The target, pilin from Acinetobacter: MSEAIIQGSHAKTLVNETFIANGITYLPDIAQEYNSRSITEKQTRYVSNIHLADDGVITITITNQMNVGLPATVLGKTLVMTPNIGGAKLANTQGSIDWACASDSSATAVAKNLVADIGTLPSAYVPPECQ

The starting design, a 92-residue minibinder: MDKEEIKKIYESIPEDILEEILENFESDSEEKNRKKEEFLENLFELAESINVSPRVGLYLAMIEIYLFVDGDKDSLLEAVDEFFRLLKEENQ

Structure prediction before any mutation:
């Protein structure tokens, strides 16, 4: 069963809902709670972990298992999603959250005037949104 | 794998499940998650059956991630289209 899909979608929802209700004040508390959840409940065939940072940044780690049919160069690498308001990381300002995606490159996010924390997944292997 | 085996595998993945995910894009996450599970299970079964190349496998991983984090709808569609395009080209 897809406990992992529930946990994955919940990370983004937690940030969105916490921010709407309380701004950035409780993001560190929600991140700590999320990260304390069982890691095996966040694992799928290709994902080994999801981490939620105190500033709302979500890091998705690709499995390091060699026999799942992925190129060796992507194993253990990360894709990062950064929440923006007004083209900056979250602060107590009015507006809606825009999510930026980045691999080892944030070129697409920068072109959209978003701030993005950088991952390690080679950009040649990711969809254009995260290149 | 030969063309007949690949054709059977393509026909086993119901495209209507993806359309239901897209139609329910703004709906309750519980219903979406059930459809995501069904779609991914079909794609995983396909991947196991044909020993997909690392490049095709990477797009399957990206589809999983986009479904996983409720990624952009258009980006999900592009990843699915590219997955099937590469799968067909590599298994002709």
């Amino acid at each position: 069963m897809s406990e992992a899909i529930i946990q994955g979608s919940h990370a983004k929802t937690l940030v969105n809902e916490t921010f709407i209700a309380n701004g950035i004040t409780y993001l560190p508390d929600i991140a700590q709670e999320y990260n304390s959840r069982s890691i095996t409940e966040k694992q799928t065939r290709y994902v080994s972990n999801i981490h939620l940072a105190d500033d709302g940044v979500i890091t998705i780690t690709i499995t390091n298992q060699m026999n799942v049919g992925l190129p060796a160069t992507v194993l253990g690498k990360t894709l990062v999603m950064t929440p923006n308001i007004g083209g900056a990381k979250l602060a107590n300002t009015q507006g809606s959250i825009d999510w930026a995606c980045a691999s080892d490159s944030s070129a697409t996010a920068v072109a959209k005037n978003l701030v993005a924390d950088i991952g390690t997944l080679p950009s040649a292997y990711v969809p254009p949104e995260c290149q | 794998m030969d063309k007949e085996e690949i054709k059977k595998i393509y026909e086993s993945i119901p495209e209507d499940i993806l359309e239901e995910i897209l139609e329910n894009f703004e709906s309750d996450s519980e219903e979406k998650n059930r459809k995501k599970e069904e779609f991914l299970e079909n794609l995983f079964e396909l991947a196991e059956s044909i020993n997909v190349s690392p490049r095709v496998g990477l797009y399957l991983a990206m589809i999983e991630i986009y479904l996983f984090v409720d990624g952009d709808k258009d980006s999900l569609l592009e990843a699915v289209d590219e997955f099937f395009r590469l799968l067909k080209e590599e298994n002709q």

The binder's second helix meets the pilin's N-terminus and Arg45. Its third helix runs past pilin Thr44 and Tyr46 and over a hydrophobic surface that includes pilin Val47, Ile60, Val74 and Pro127.

Every structure and binding effect described here is a computational prediction, not a measurement. Each design is made from the best one so far, called the parent. Target residues are marked "pilin"; all others belong to the binder.

## Design 1

Problem: Helix 2 takes isoleucine in place of Asn33, asparagine in place of Glu37 and tyrosine in place of Phe44. Asn33 grazes the target, Glu37 hydrogen-bonds to pilin Ser2, and Phe44 rests on pilin Arg45 and Tyr46. Is predicted binding tighter or looser than at the start?

Solution: Much tighter, and this becomes the parent. Ile33 and Asn37 settle against pilin Ile6, Asn37 bonding to its backbone, while Tyr44 keeps the old ring's partners. A better fit to the pilin's N-terminal helix may explain the joint gain.

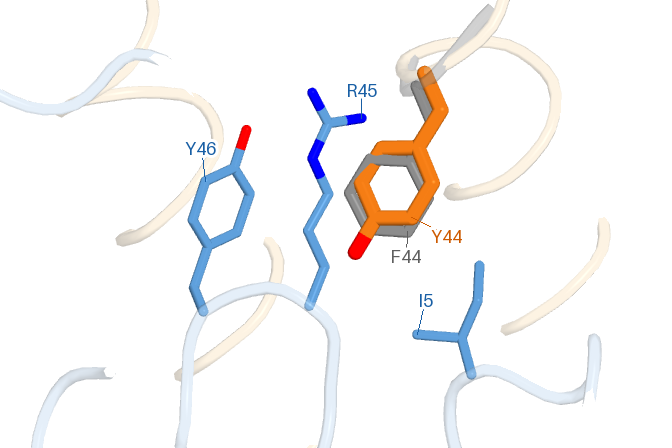
Tyrosine in place of Phe44 by pilin Arg45 and Tyr46, with the old side chain gray, the new orange and the target blue. These views use one predicted model apiece and draw its polar contacts as dashes; the description keeps to bonds found in a majority of the models.

## Design 2

Problem: Try arginine in place of Glu41, leucine in place of Pro54, lysine in place of Leu60 and isoleucine in place of Leu67. Pro54 touches pilin Leu70 and Pro71, Leu60 meets pilin Tyr46, and the others make little contact. Does this bind more tightly than the parent?

Solution: No, far less tightly in the prediction. No reliable pose emerges, so a clash at 54 or an unwelcome charge at 60 is conjecture.

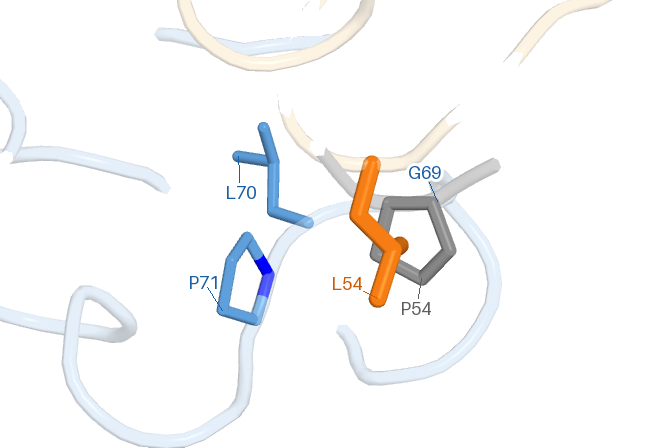
Leucine in place of Pro54, near pilin Leu70 and Pro71.

## Design 3

Problem: Consider glycine in place of Ala61, glutamine in place of Glu64, and threonine in place of both Tyr66 and Ser75. Ala61 and Glu64 contact pilin Tyr46; Tyr66 and Ser75 hydrogen-bond to pilin Glu129. Is this an improvement?

Solution: No, it is a large predicted step backward, without a dependable pose. Glycine may destabilize helix 3, and glutamine may weaken the hydrogen bonds at 64.

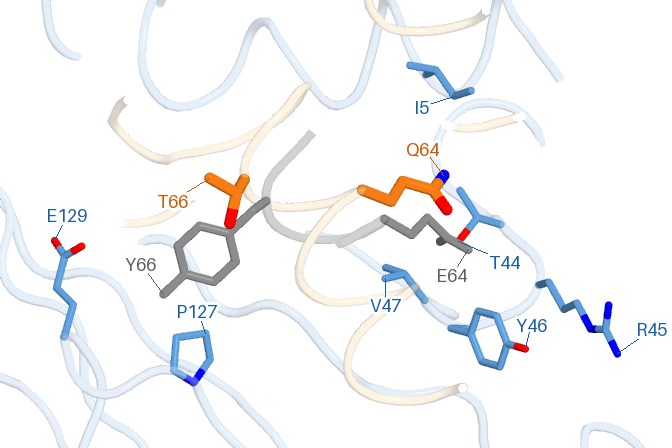
Glutamine in place of Glu64 and threonine in place of Tyr66, with pilin Thr44, Tyr46 and Glu129.

## Design 4

Problem: This design has glutamate in place of Asp28, alanine in place of Leu60, tyrosine in place of Phe68 and serine in place of Asp70. Asp28 is peripheral, Leu60 touches pilin Tyr46, Phe68 meets pilin Val47 and Ile50, and Asp70 bonds to pilin His10. Is it a tighter or looser binder?

Solution: Much looser, as computed, and its placement is uncertain. Tyrosine's hydroxyl may suit the largely hydrophobic surroundings poorly.

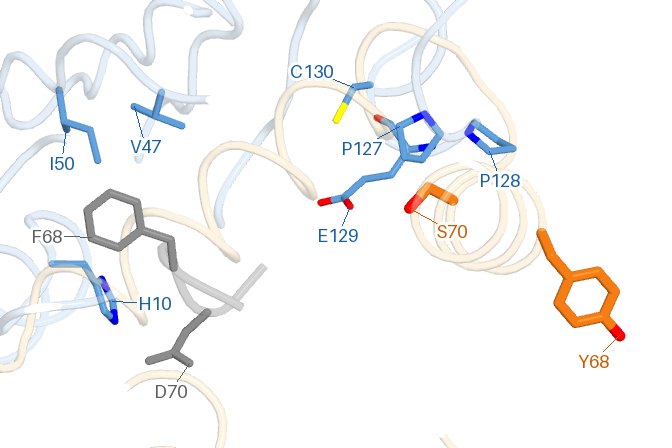
Tyrosine in place of Phe68 and serine in place of Asp70, overlaid on the parent's pose with pilin His10, Val47 and Ile50.

## Design 5

Problem: Put asparagine in place of Gly57 and methionine in place of Gly71. Gly57 only skims pilin Tyr46, Gly69 and Leu70, as Gly71 does pilin Lys12. Does the variant bind more tightly?

Solution: Yes, tighter binding is predicted, and both mutations carry forward. Asn57 hydrogen-bonds to the backbone of pilin Gly69, and Met71 lies against pilin Met81 and Glu129. Filling these spaces apparently outweighs the lost bonds from Tyr66 and Ser75 to pilin Glu129.

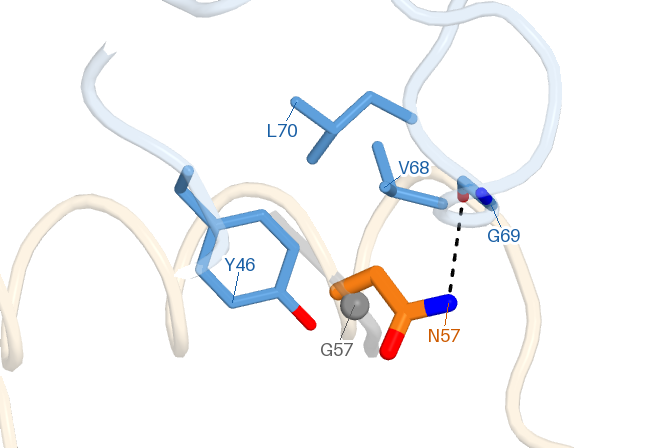
Asparagine in place of Gly57, beside pilin Tyr46 and Gly69.

## Design 6

Problem: Take aspartate in place of Glu48, methionine in place of both Leu58 and Val69, and proline in place of Asp70. The old residues contact pilin Arg45, Tyr125, Ile60 and His10, respectively. Does this improve on the parent?

Solution: No, predicted binding is on par, so the parent stays. Asp48 preserves the salt bridge to pilin Arg45 and both methionines reach more partners. Contacts lost by Tyr44, Pro54 and Met62 may offset that.

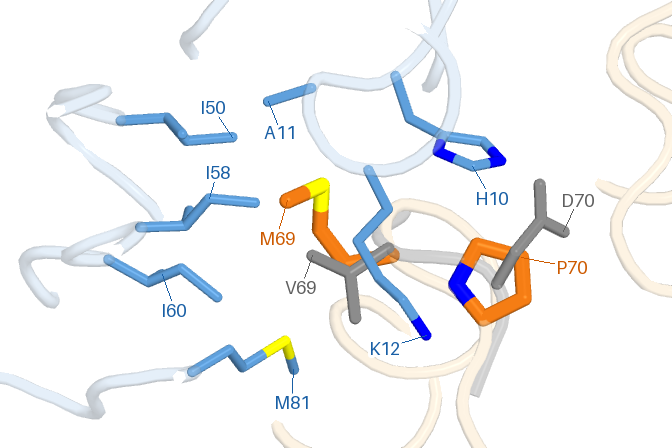
Methionine in place of Val69 and proline in place of Asp70, near pilin His10, Lys12 and Ile60.

## Design 7

Problem: Now pair methionine in place of Val69 with serine in place of Asp72. Val69 touches pilin Ile60, and Asp72 sits near the like charge of pilin Glu129. Is binding tighter or looser?

Solution: Looser, by prediction. Met69 adds pilin Ile58 and Met81 as partners, and Ser72 hydrogen-bonds to pilin Glu129. These seemingly favorable contacts do not explain the result.

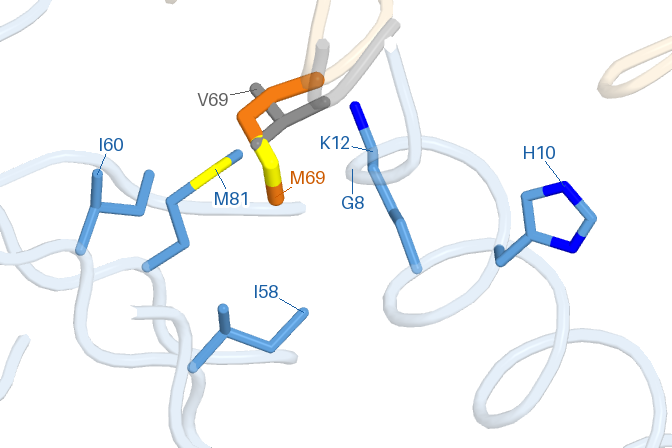
Methionine in place of Val69, among pilin Ile58, Ile60 and Met81.

## Design 8

Problem: Try phenylalanine in place of Arg55, leucine in place of Met62 and glycine in place of Asp70. Arg55 brushes pilin Pro71, Met62 spans pilin Leu79, Val126 and Pro127, and Asp70 leans on pilin His10. Does this bind more tightly?

Solution: No, computed binding is far weaker. Leu62 keeps only pilin Pro127, and Gly70 loses pilin His10, although Phe55 gains pilin Tyr125. Branched leucine probably lacks methionine's reach.

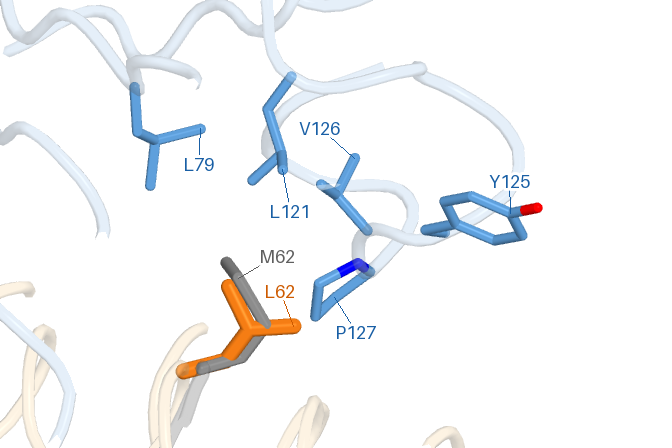
Leucine in place of Met62, with pilin Leu79, Val126 and Pro127.

## Design 9

Problem: Helix 3 takes phenylalanine in place of Tyr59, valine in place of Ile65 and tryptophan in place of Phe68. Their old partners include pilin Pro127, Val47 and Ile50, respectively. Is this an improvement?

Solution: No, it is a predicted step backward. Phe59 holds its contact, but Val65 loses pilin Val47, and Trp68 trades pilin His10 for pilin Gly8. A gap at 65 or crowding at 68 could be responsible.

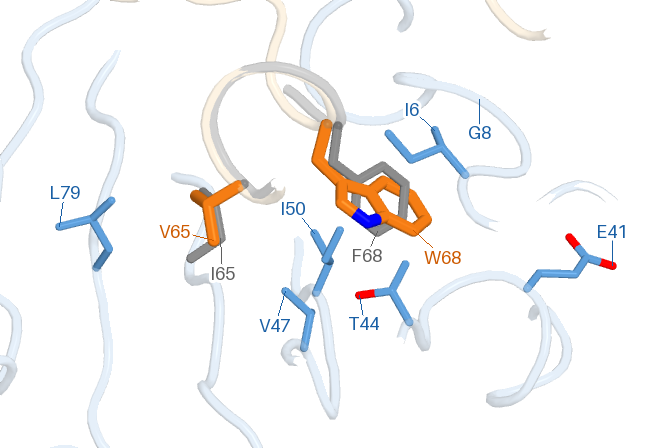
Tryptophan in place of Phe68 and valine in place of Ile65, near pilin Ile6, Val47 and Ile50.

## Design 10

Problem: Consider valine in place of Pro54, proline in place of Leu58 and glutamate in place of Asp70. Pro54 touches pilin Leu70 and Pro71, Leu58 reaches pilin Val74, and Asp70 meets pilin His10. Is binding tighter or looser?

Solution: Much looser in the model. Val54 loses pilin Leu70, Pro58 loses pilin Val74, and Glu70 leaves pilin His10 for pilin Thr13. Proline, lacking a backbone NH, probably distorts helix 3 at 58.

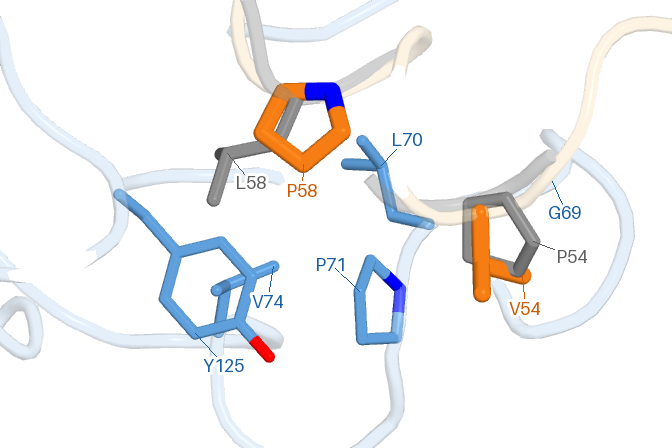
Proline in place of Leu58 and valine in place of Pro54, by pilin Leu70, Pro71 and Val74.

## Design 11

Problem: Put alanine in place of Glu45, lysine in place of Glu64 and tryptophan in place of Phe68. Glu45 grazes pilin Met1, Glu64 bonds to pilin Thr44 and the backbone of pilin Arg45 and Tyr46, and Phe68 meets pilin Ile50. Does this bind more tightly?

Solution: No, predicted binding falls sharply, leaving no trustworthy pose. Lysine cannot accept hydrogen bonds as glutamate does, a plausible cause, though tryptophan may contribute.

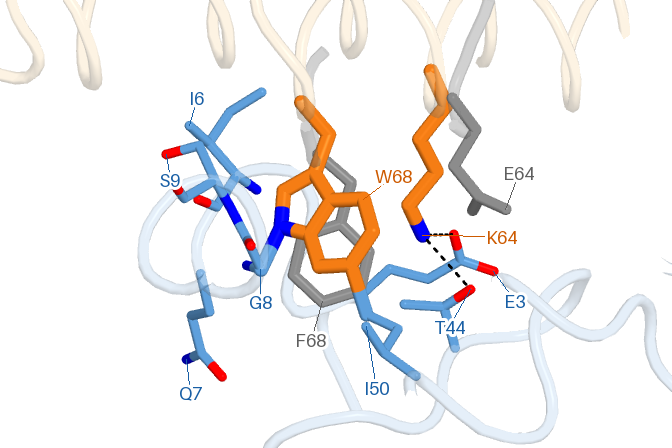
Tryptophan in place of Phe68 and lysine in place of Glu64, with pilin Ile6, Thr44 and Ile50.

## Design 12

Problem: Take alanine in place of Pro54, valine in place of Leu58, arginine in place of Met62 and glutamine in place of Glu64. The first three old residues cover hydrophobic surface, including pilin Leu70 and Leu79; Glu64 bonds to the pilin Thr44 loop. Is this an improvement?

Solution: No, it is a large computed setback, and the pose shifts. Ala54 and Val58 touch only pilin Pro71, Arg62 gains backbone bonds but loses pilin Leu79, and Gln64 loses the bonds to the loop's backbone. Thinner hydrophobic packing likely contributes.

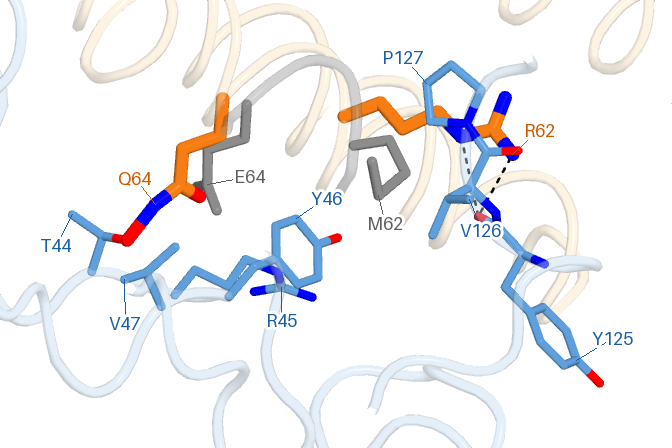
Glutamine in place of Glu64 and arginine in place of Met62, near pilin Thr44, Tyr46 and Val126.

## Design 13

Problem: Try proline in place of Arg55, which skims pilin Pro71, and glutamine in place of Asp70, which contacts pilin His10 and Lys12. Is binding tighter or looser?

Solution: It is predicted to be far looser, with no settled pose to inspect. A second proline beside Pro54 may disturb the start of helix 3, but Gln70 could also matter.

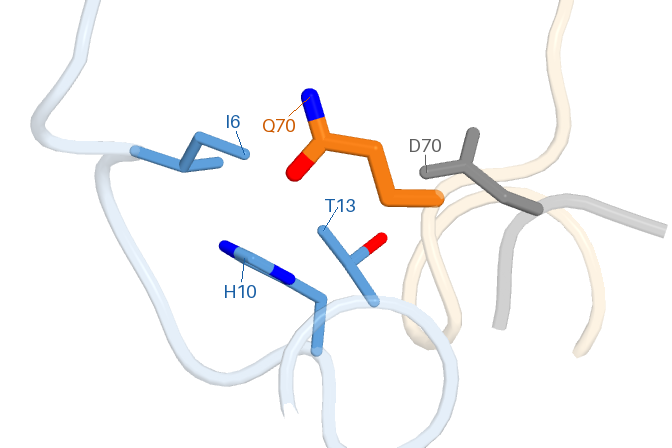
Glutamine in place of Asp70, with pilin His10 and Thr13.

## Design 14

Problem: This design has asparagine in place of Asp28, methionine in place of Leu58, isoleucine in place of Phe68 and threonine in place of Ser75. Their old partners include pilin Ser9, Val74, Ile50 and Glu129, respectively. Does it bind more tightly?

Solution: Yes, as modelled, and it becomes the parent. Met58 keeps leucine's partners and adds pilin Leu121, Asn28 meets pilin His10, and Thr75 stays on pilin Glu129. Ile68 makes only light contact, so a ring there appears dispensable. Methionine's reach may help, though it brings no net gain in design 6.

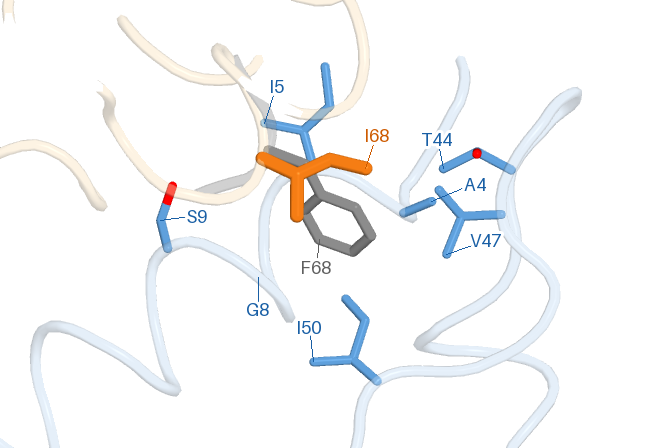
Isoleucine in place of Phe68, near pilin Ser9, Thr44 and Ile50.

## Design 15

Problem: Put phenylalanine in place of Leu67, which has no lasting target contact, and tryptophan in place of Ile68, which grazes pilin Thr44 and Ile50. Is this an improvement?

Solution: No, predicted binding weakens. Phe67 brushes pilin Ile6 and Trp68 makes many contacts, but Glu64 loses its bond to the backbone of pilin Tyr46. The added bulk may disturb that neighboring anchor.

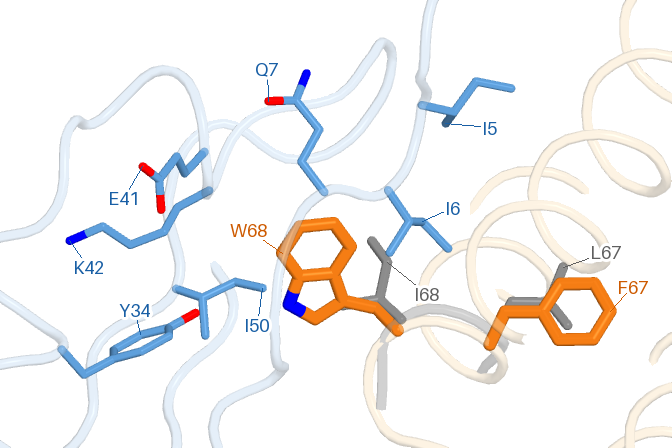
Tryptophan in place of Ile68 and phenylalanine in place of Leu67, by pilin Ile6, Lys42 and Ile50.

## Design 16

Problem: Consider methionine in place of Glu38, outside the interface, and asparagine in place of Val69, which touches pilin Ile60. Is binding tighter or looser?

Solution: Neither; expected affinity roughly matches the parent, which stays. Met38 finds no partner, and Asn69 loses pilin Ile60 but keeps a backbone bond to pilin Lys12. New contacts elsewhere may compensate.

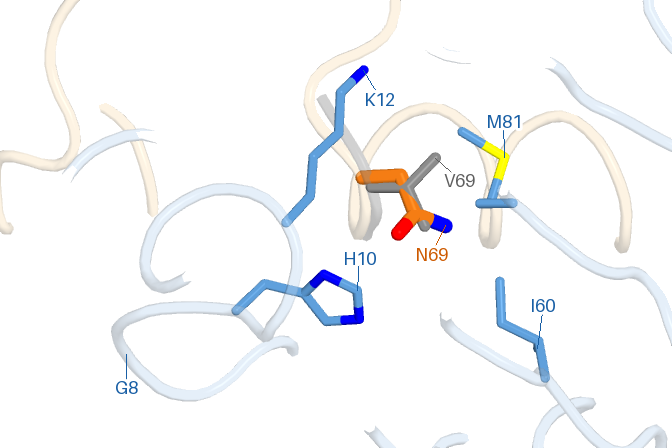
Asparagine in place of Val69, with pilin Lys12 and Ile60.

## Design 17

Problem: Take serine in place of Arg34, aspartate in place of Asn37, valine in place of Leu60 and arginine in place of Ala61. Arg34 has no regular target partner, Asn37 bonds to pilin Ser2, and Leu60 and Ala61 rest on pilin Tyr46. Does this bind more tightly?

Solution: No, far less tightly by prediction. Asp37 still bonds to pilin Ser2, but Val60 loses contact, and Arg61 stretches to pilin Leu70. Its bulk may displace the nearby pilin loop, since Tyr44 and Glu48 both release pilin Arg45.

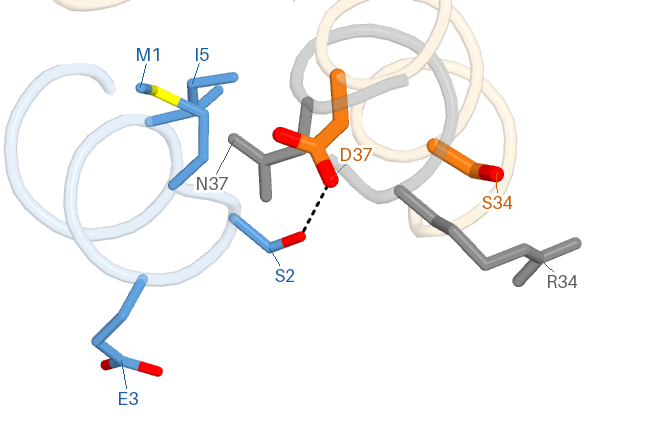
Aspartate in place of Asn37 and serine in place of Arg34, with pilin Met1 and Ser2.

## Design 18

Problem: Try glutamate in place of both Ile9 and Ser27, aspartate in place of Glu48 and methionine in place of Val69. Ile9 and Ser27 lie outside the interface, Glu48 pairs with pilin Arg45, and Val69 touches pilin Ile60. Is this an improvement?

Solution: Yes, a predicted improvement, and the new parent. Asp48 keeps the salt bridge, Met69 lies against pilin Lys12, Ile58 and Ile60, and neither new glutamate engages the target. Given designs 6 and 7, any benefit from Met69 seems to depend on context.

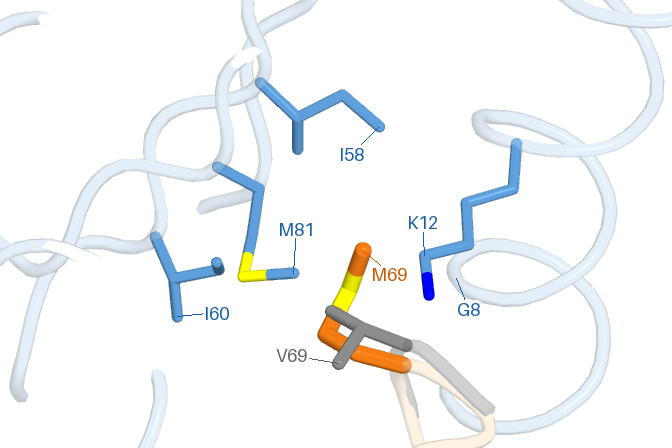
Methionine in place of Val69, beside pilin Lys12, Ile58 and Ile60.

## Design 19

Problem: Put leucine in place of Asn57, which hydrogen-bonds to pilin Tyr46 and Gly69, and lysine in place of Thr75, which touches pilin Glu129. Is binding tighter or looser?

Solution: Much looser, as computed, with no reliable pose. Leucine cannot make asparagine's side-chain bonds, but earlier parents manage with glycine, so its bulk or Lys75 may also be at fault.

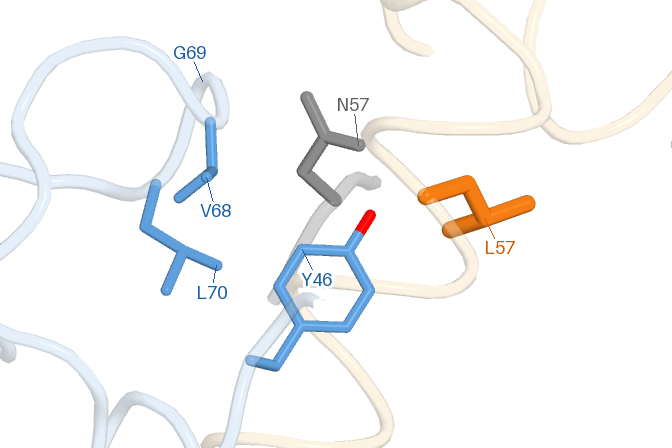
Leucine in place of Asn57, overlaid on the parent's pose with pilin Tyr46 and Gly69.

## What the pilin wants

Design 18 is the best overall, combining the mutations of designs 1, 5, 14 and 18. It is predicted to bind far better than the start, through a confidently modelled interface.

Its sequence: MDKEEIKKEYESIPEDILEEILENFEENSEEKIRKKNEFLENLYELADSINVSPRVNMYLAMIEIYLIMDMDKDTLLEAVDEFFRLLKEENQ

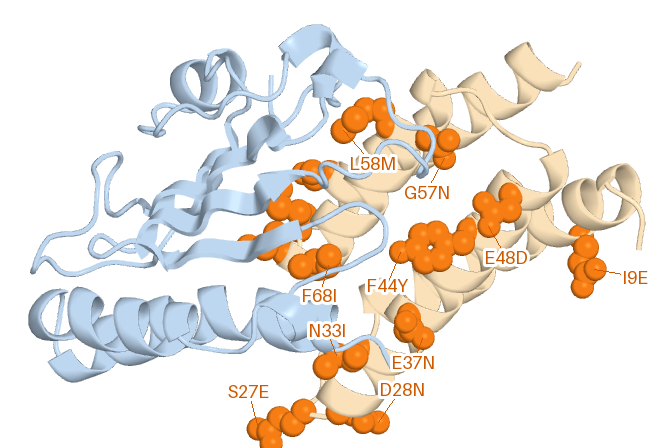
The final complex, with pilin pale blue, the binder pale orange and side chains changed from the start as orange spheres.

The predictions favor an interface carried by helix 3, although mutations always come in groups, so single-position preferences are inferences. Long, flexible hydrophobic side chains suit the pilin's nonpolar surface: Met58 reaches pilin Val74 and Leu121, and Met62 reaches pilin Leu79 and Val126. Ile65, loop residue Met71 and, in some settings, Met69 extend this packing across pilin Ile60 and Met81.

Around pilin Tyr46, the favored arrangement is hydrogen bonding from Asn57 and Glu64, with hydrophobic Leu60 and small Ala61 between them. Helix 2 adds Ile33 and Asn37 against the pilin's N-terminus, and Tyr44 plus either acidic residue at 48 against pilin Arg45.

The predictions disfavor designs with tryptophan or tyrosine at 68, positive charge at 60, 61, 62 or 64, proline at 55 or 58, or a replacement for Pro54. Designs that replace Asp70 also fare poorly, except the one with proline. Extra contacts alone do not ensure tighter predicted binding, so the safer choice is a side chain that fills open space while leaving its neighbors' hydrogen bonds to the pilin Tyr46 loop intact.